# Mutating a minibinder against a Marinobacter persicus methyltransferase

The target is methylated-DNA--[protein]-cysteine S-methyltransferase from Marinobacter persicus.

Target sequence: MPTPSNQALYYATDHCFLGPMLAVWTENGLSSLKPFDSQSELKAHLVQQLSGERITPVDSARRKDLQRVLAAIENPGTPMPTLTLDLQGTSFQQEVWQAIREIPPGQTRTYTELARQLNKPKATRAVANACGANTIAVLIPCHRVVRSDGTPGGYRWGLARKKALLERETCPVSP

Starting minibinder, 77 residues: SISPEEKIVLKALADVIFLKKVGPRFLEFSEEEQRRILEEYRARLREIGFPYTDEEMEYARELVRERAREERERERQ

Computed backbone of the complex, before any changes:
């Protein structure tokens, strides 16, 4: 949990097939990447940030980083750039997110498999909850975590987006 | 005229002001004080590239007032 509420935040907006996108950085790295259903919902979210934190537009380097990330989201054959992420969660959440980051596009893991990988085989529900706490869409690819029965399970940003991401990653030249 | 899209944003602003700043006591402030509170947020919005007109800020002020009236009516029941 970040302690100082005056931590400087930097933001950029753009769009991709997931919709309008908002990226937020701290001094320590990218802390949030989120799709929205509309530009107005994205703006409403930024307005809510004004209640607690100072937020300013990013510099050109971070904007180019966002452009490269979105290009890789659009075309999974394009290498995803390596960005420093500011993972803001419990130790367990961060363990889950780091394990998920290792799942390449075109592959999936089950919640049960991740729990076993973490040497916590009885923690399947807790792994799923950690996926729901993810604030960094696609770069922490919790859309690649599915149920053991082959159904997709939930997704913080909606099942339609999860399915679209998975489909695009298995057929990367298909729009 | 204020687009439906901007009304969504202005509603979010009004909710922030009501929930985080003023509550139902907003109605106890003079109209001048109410506008000064809104102007504080307007200035912060301008700094991040979201300039709003006087009309839009008056719309947001009315939303805060309406939210406060609803809360007062709920408390009376």
């Amino acid at each position: 949990m970040p302690t100082p509420s005056n931590q400087a935040l930097y933001y950029a907006t753009d769009h991709c097939f997931l919709g309008p996108m908002l990226a937020v950085w701290t001094e320590n790295g990218l802390s949030s990447l989120k799709p929205f259903d509309s530009q107005s919902e994205l703006k409403a979210h930024l307005v809510q940030q004004l209640s607690g934190e100072r937020i300013t537009p990013v510099d050109s380097a971070r904007r180019k980083d966002l452009q490269r990330v979105l290009a890789a989201i659009e075309n999974p054959g394009t290498p995803m750039p390596t960005l420093t992420l500011d993972l803001q969660g419990t130790s367990f959440q961060q363990e889950v997110w780091q394990a998920i980051r290792e799942i390449p596009p075109g592959q999936t893991r089950t919640y049960t498999e991740l729990a076993r990988q973490l040497n916590k085989p009885k923690a399947t529900r807790a792994v799923a909850n950690a996926c729901g706490a993810n604030t960094i869409a696609v770069l922490i690819p919790c859309h690649r975590v599915v149920r053991s029965d082959g159904t997709p399970g939930g997704y913080r940003w909606g099942l339609a987006r999860k399915k679209a991401l998975l489909e695009r990653e298995t057929c990367p030249v298909s729009p | 005229s204020i687009s439906p899209e901007e009304k969504i944003v202005l509603k979010a602003l009004a909710d922030v002001i009501f929930l985080k700043k003023v509550g139902p006591r907003f109605l106890e402030f003079s109209e001048e004080e109410q506008r000064r509170i809104l102007e504080e947020y307007r200035a912060r919005l301008r700094e991040i590239g979201f300039p709003y007109t006087d009309e839009e800020m008056e719309y947001a002020r009315e939303l805060v007032r309406e939210r406060a009236r609803e809360e007062r009516e709920r408390e009376r029941q």

All structures and effects on binding described here come from computation, with no experimental measurement behind them.

## Step 1: K20→Q

The binder mutation K20→Q leaves predicted affinity about where it was. K20, in the binder's first helix, rests against target S51. Glutamine keeps that contact and adds a hydrogen bond to the S51 backbone. The new bond brings no evident benefit, perhaps because it only replaces bonds to water. The starting sequence remains the working design.

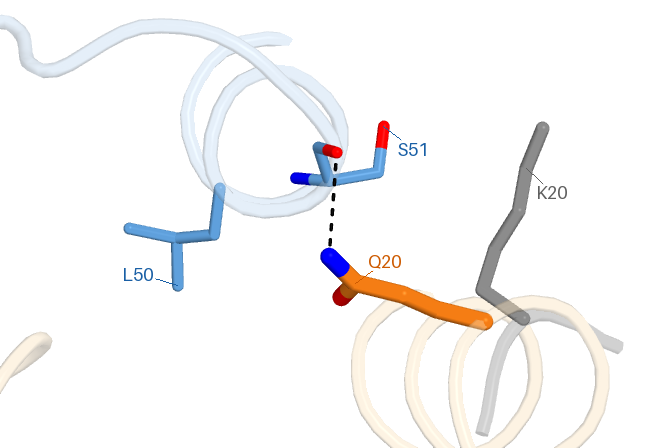
Binder K20→Q beside target L50 and S51, with the old side chain in gray, the new one in orange and target residues in blue. Only one of the repeated predictions is pictured each time, with dashes for its possible hydrogen bonds; a bond that most other predictions lack is treated as absent in the text.

## Step 2: F50→M

With F50→M, predicted affinity rises. F50 sits in a binder loop and lies against K43 and L46 of a target helix, while methionine contacts only K43 in this model. The contacts alone do not explain the gain, though a flexible, unbranched side chain may settle here more easily than a rigid ring. M50 enters the working design.

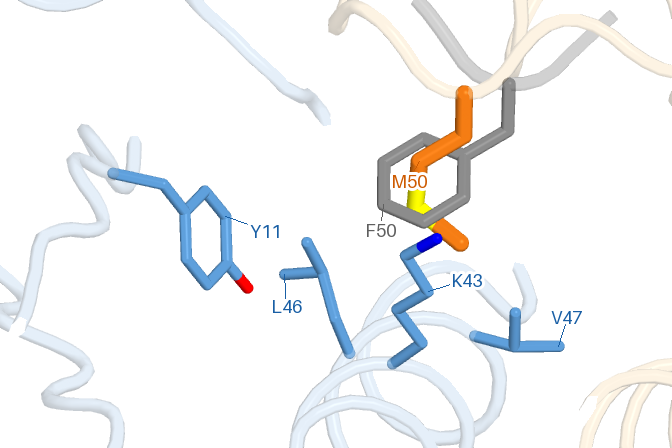
Binder F50→M with target Y11, K43, L46 and V47.

## Step 3: V9→L

V9→L is expected to reduce affinity sharply. In the first helix, V9 fits against target S40 and K43. Leucine also reaches A44, but the binder shifts on the target. Binder A12 loses target A44, V16 loses Q48, and R44 loses its hydrogen bond to the backbone of target L50.

New contacts form from binder K20, E47 and I48 to target S51, P57 and Y11, respectively, without making up the difference. The larger side chain probably pushes the helix out of place. V9 stays.

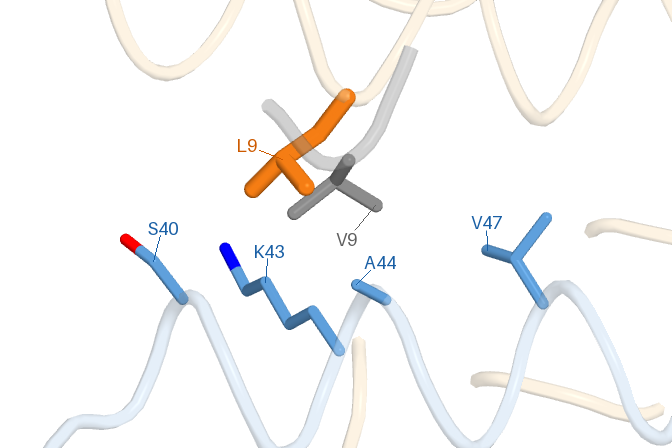
Binder V9→L with target S40, K43, A44 and V47.

## Step 4: E5→S and M50→L

Predicted affinity falls when E5→S and M50→L are made together. Binder position 5, in the first helix, only grazes target S40 with either side chain, and leucine in the loop meets target K43 as methionine does. These contacts offer no explanation, and the loss cannot be assigned to either mutation alone. Neither is kept.

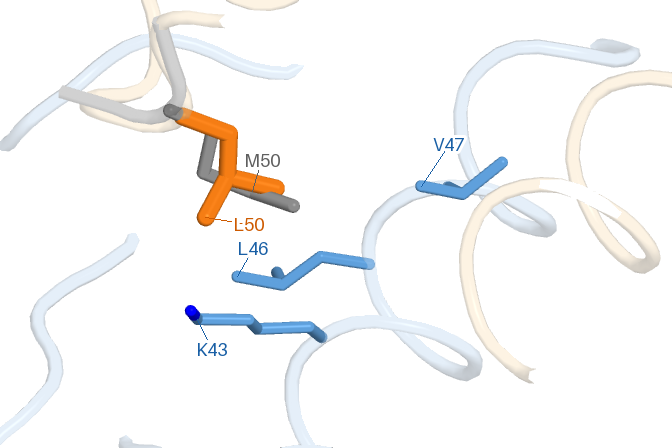
Binder M50→L with target K43, L46 and V47.

## Step 5: V16→R and L45→S

Combining V16→R with L45→S brings a large fall in predicted affinity. In the working design, V16 of the first helix touches target V47, Q48 and S51, while L45 of the third helix leans on target L50. The variant cannot be placed reliably on the target, so its contacts are unknown. A bulky charge at 16 or a small polar group at 45 could each undo hydrophobic packing. Both mutations are dropped.

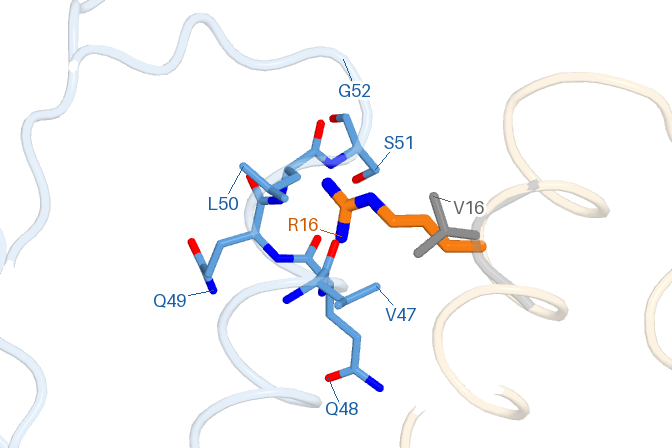
Binder V16→R, overlaid on the earlier design's pose, with target V47 through G52.

## Step 6: E6→D and A12→G

The pair E6→D and A12→G is expected to reduce affinity. Both sit in the first helix. E6 forms a salt bridge with target K43, whereas the shorter aspartate holds no lasting contact. Without its methyl group, binder position 12 leaves target A44 and only brushes V47 and Q48. Binder I48 gains a contact with target Y11. Either lost interaction could account for the result, as could glycine's tendency to loosen a helix. E6 and A12 remain.

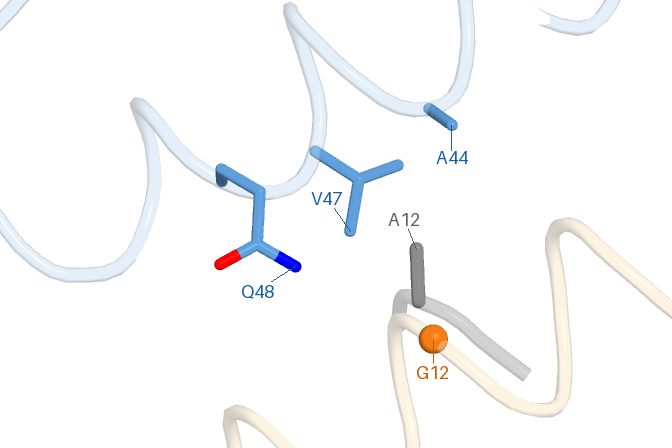
Binder A12→G with target A44, V47 and Q48.

## Step 7: P4→D

P4→D makes no appreciable difference to predicted affinity. The position lies near the start of the first helix, and neither proline nor aspartate engages the target consistently, which fits the neutral result. The working design keeps P4.

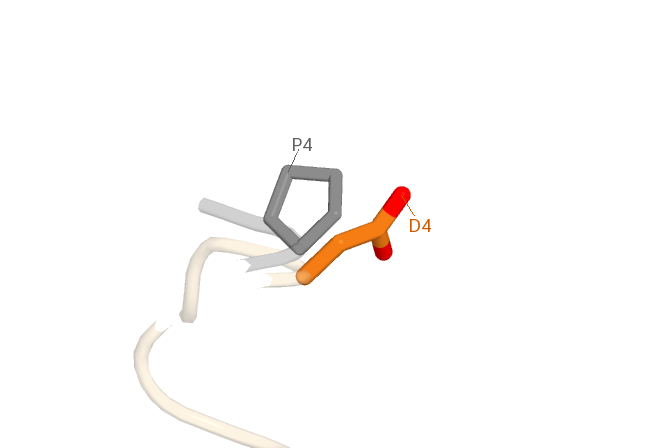
Binder P4→D, with no target residue near enough to be drawn.

## Step 8: V9→I and A12→F

Predicted affinity falls steeply with V9→I and A12→F. Isoleucine keeps target S40 and K43 and adds A44, while phenylalanine gives up A44 and merely skims V47 and Q48. Binder E5 now contacts and hydrogen-bonds to target S40. However, binder V16 loses target Q48, and binder R44 loses its bond to the target L50 backbone.

Those last losses also appear in step 3, suggesting that added bulk on this face again disturbs the fit, although the two mutations are not separated here. The working design is unchanged.

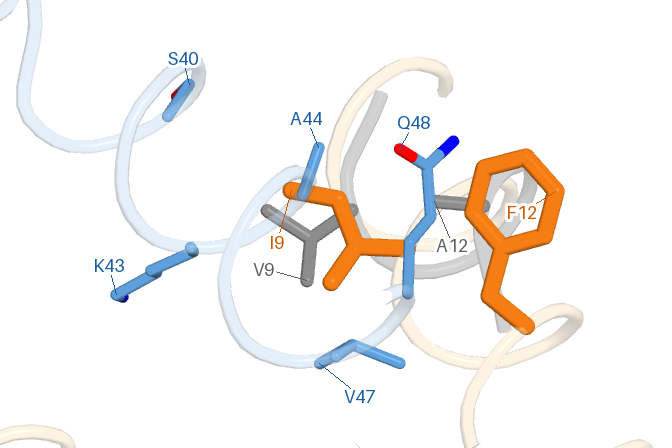
Binder V9→I and A12→F with target S40, K43, A44, V47 and Q48.

## Step 9: V9→F

V9→F is expected to reduce affinity greatly. Valine nestles against target S40 and K43, but with phenylalanine no dependable bound arrangement emerges. Taken with the leucine and isoleucine variants, this points to a space that fits valine and little more. V9 is retained.

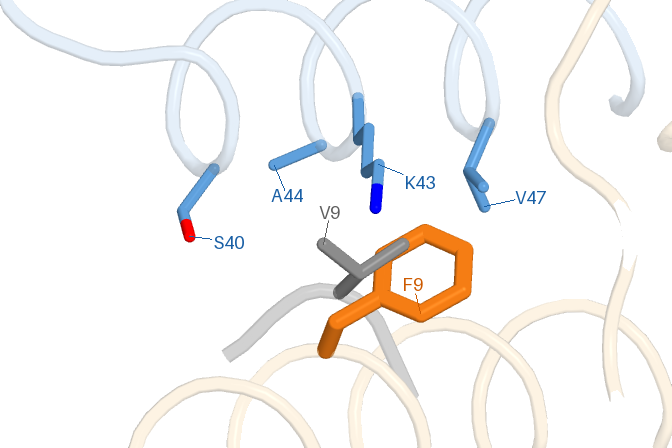
Binder V9→F with target S40, K43, A44 and V47.

## Step 10: K21→Y and M50→Y

With K21→Y and M50→Y, predicted affinity falls. Position 21 in the first helix has no stable target contact before or after. Tyrosine at 50 lies against target K43 and L46, like the original phenylalanine, and binder K20 loses target S51. The result agrees with the idea that methionine suits this loop better than a ring, but K21→Y may contribute too. Neither mutation is carried forward.

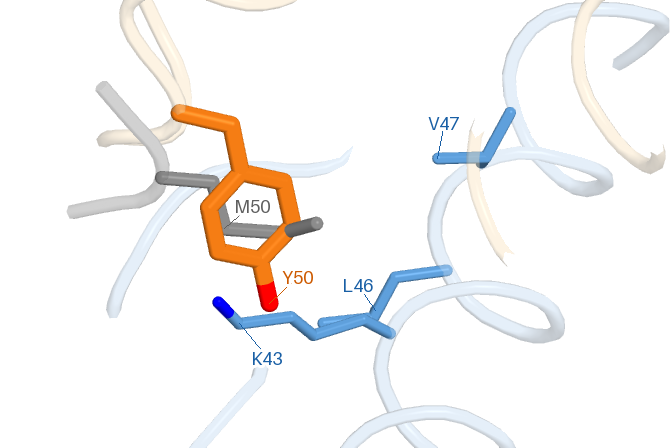
Binder M50→Y with target K43, L46 and V47.

## Step 11: E5→D

Predicted affinity holds roughly steady after E5→D. Glutamate makes only glancing contact with target S40, and aspartate sits more firmly against it. The negative charge is conserved, and the closer contact seems to be worth little. E5 stays in the working design.

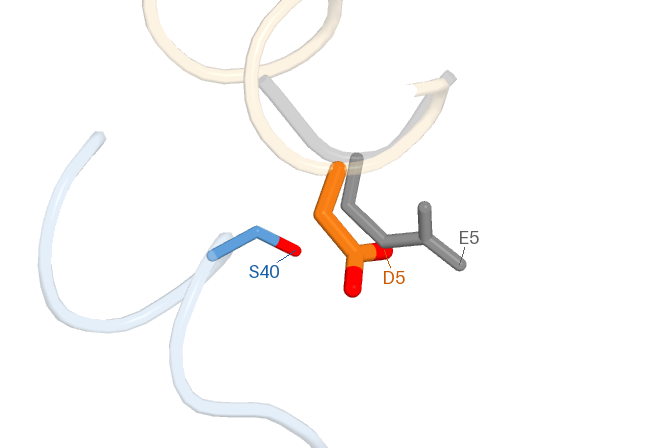
Binder E5→D beside target S40.

## Step 12: E5→Y and L13→F

Together, E5→Y and L13→F cause a large drop in predicted affinity. Beforehand, E5 hardly reaches target S40, while L13, also in the first helix, makes a hydrophobic contact with target V47. The variant's position on the target is too uncertain to assign new contacts. Either aromatic ring might crowd the interface, and this step cannot tell which. Both mutations are discarded.

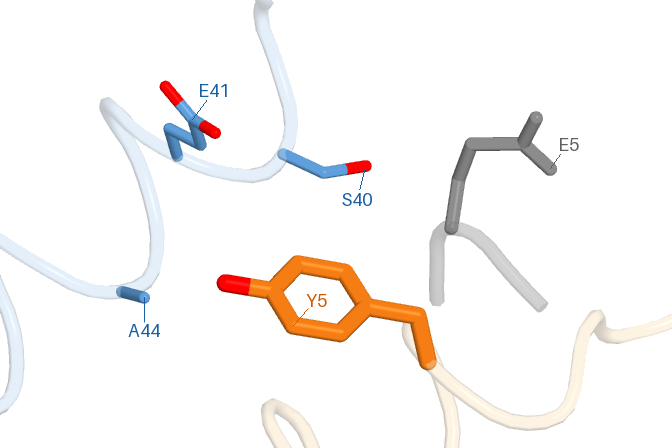
Binder E5→Y with target S40, E41 and A44.

## Step 13: L13→M

L13→M is expected to reduce affinity. Leucine sits snugly against target V47, whereas methionine scarcely meets it, and binder K20 also slips off target S51. Both side chains are hydrophobic and similar in size, so shape is the likely difference: leucine's branched tip may cover the valine better. L13 is kept.

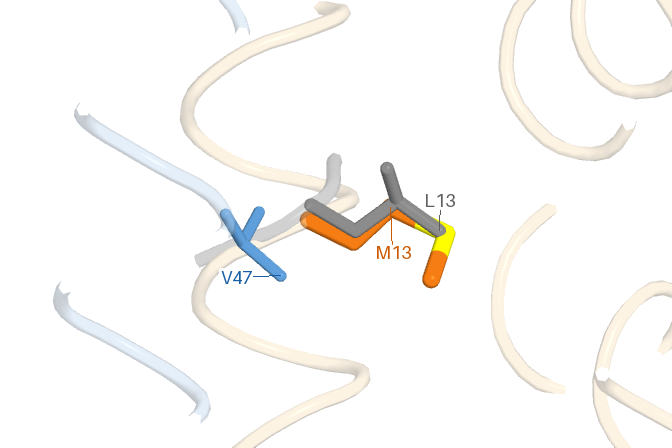
Binder L13→M beside target V47.

## Step 14: A12→L

Predicted affinity falls with A12→L. Leucine preserves alanine's contact with target A44, but binder V16, one helical turn along, loses target Q48. A longer side chain at 12 plausibly props the binder and target helices apart. The working design retains alanine.

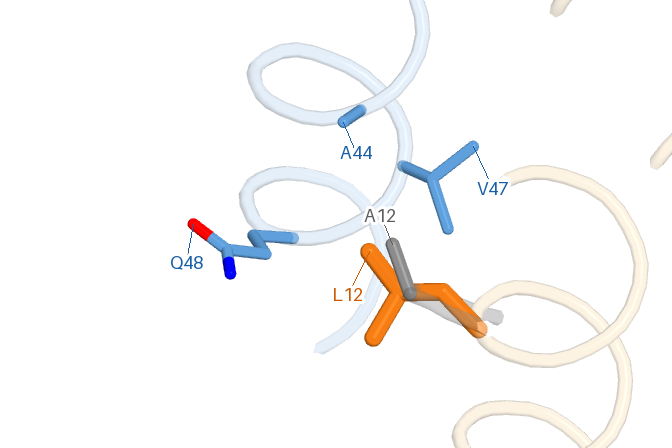
Binder A12→L with target A44, V47 and Q48.

## Step 15: A12→D

A12→D sends predicted affinity sharply down. Alanine's close fit to target A44 gives way to faint contacts with A44, V47 and Q48, and binder V16 again loses target Q48. Binder V9 picks up target A44, and binder E47 and I48 reach target P57, but these additions do not compensate.

Aspartate probably pays to shed water in a tight site with no positive partner, and it also favors helices less than alanine does. A12 stays.

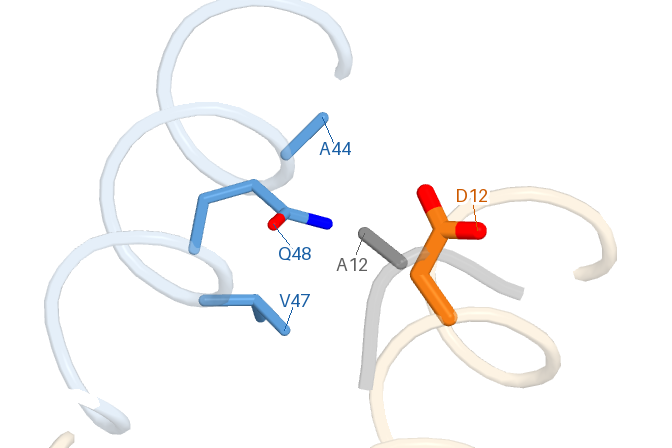
Binder A12→D with target A44, V47 and Q48.

## Step 16: I8→F

I8→F is expected to enhance affinity. From the first helix, isoleucine only just reaches target S40 and A44. Phenylalanine lies against both and extends to E41. Unlike neighboring position 9, position 8 appears to have spare room, so a broad ring can cover more target surface without displacing the helix. F8 joins M50 in the working design.

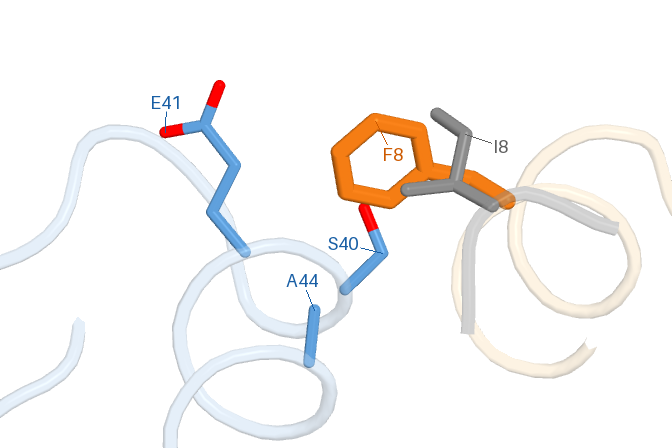
Binder I8→F with target S40, E41 and A44.

## Step 17: I17→V and G49→E

Predicted affinity rises with I17→V and G49→E. Position 17 in the first helix makes no persistent target contact as either residue. In the loop after the third helix, G49 lightly brushes target Y11, whereas glutamate rests against target P57. This new side-chain contact is a plausible source of the gain, but an indirect effect of I17→V cannot be excluded. Both mutations are carried forward.

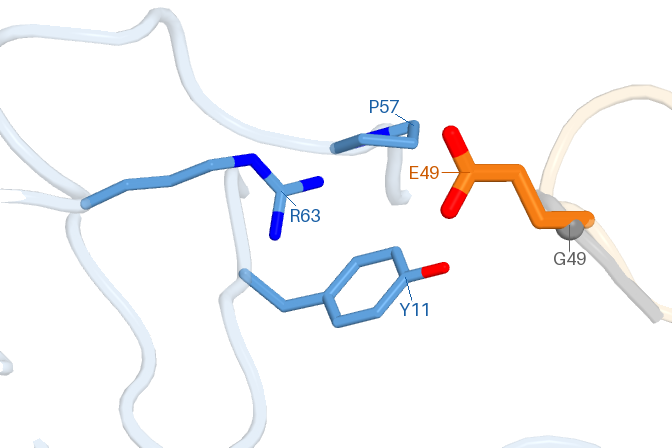
Binder G49→E with target Y11, P57 and R63.

## The resulting design

The best design overall carries I8→F, I17→V, G49→E and F50→M. Its predicted affinity is far above that of the starting design, and its interface is modelled with confidence.

Final sequence: SISPEEKFVLKALADVVFLKKVGPRFLEFSEEEQRRILEEYRARLREIEMPYTDEEMEYARELVRERAREERERERQ

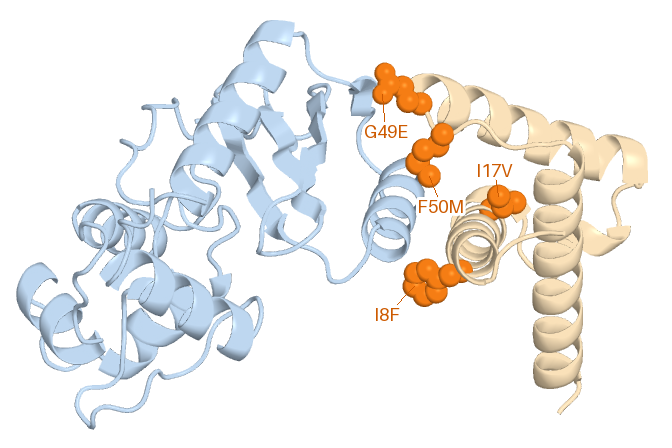
The whole final complex, with the target in pale blue, the binder in pale orange and the side chains that differ from the start as orange spheres.

## What this target wants from a binder

The predictions favor a binder helix fitted closely along the target surface from S40 to S51. Its center needs compact nonpolar side chains: V9 against target S40 and K43, and A12 against A44. Farther along, branched hydrophobic residues suit the surface, with binder L13 on target V47 and V16 on V47 and Q48. Binder E6 has the length and charge to pair with target K43. Extra bulk is favored at position 8, where phenylalanine spans target S40, E41 and A44.

The third helix and its following loop supply a second patch. Binder R44 and L45 hold target L50, with R44 bonding to its backbone. Binder I48 touches target Y11 and I55 and bonds to Y11 through its own backbone. In the final model, binder E47 forms a salt bridge with target R54, which also lies near the like charge of binder R44. Methionine is preferred at binder position 50, where it ends up against target K43 and L46. Glutamate at 49, beside target P57, is favored in combination with V17.

The predictions argue against enlarging V9, placing bulk or a negative charge at 12, and replacing L13 with methionine. Shortening E6, glycine at 12, a ring at 13, arginine at 16 and serine at 45 also look unfavorable, though each appears only alongside another mutation. The single changes at 4, 5 and 20 make little difference. Against this target, an added contact seems most likely to raise predicted affinity when it fills free space and leaves the existing fit intact.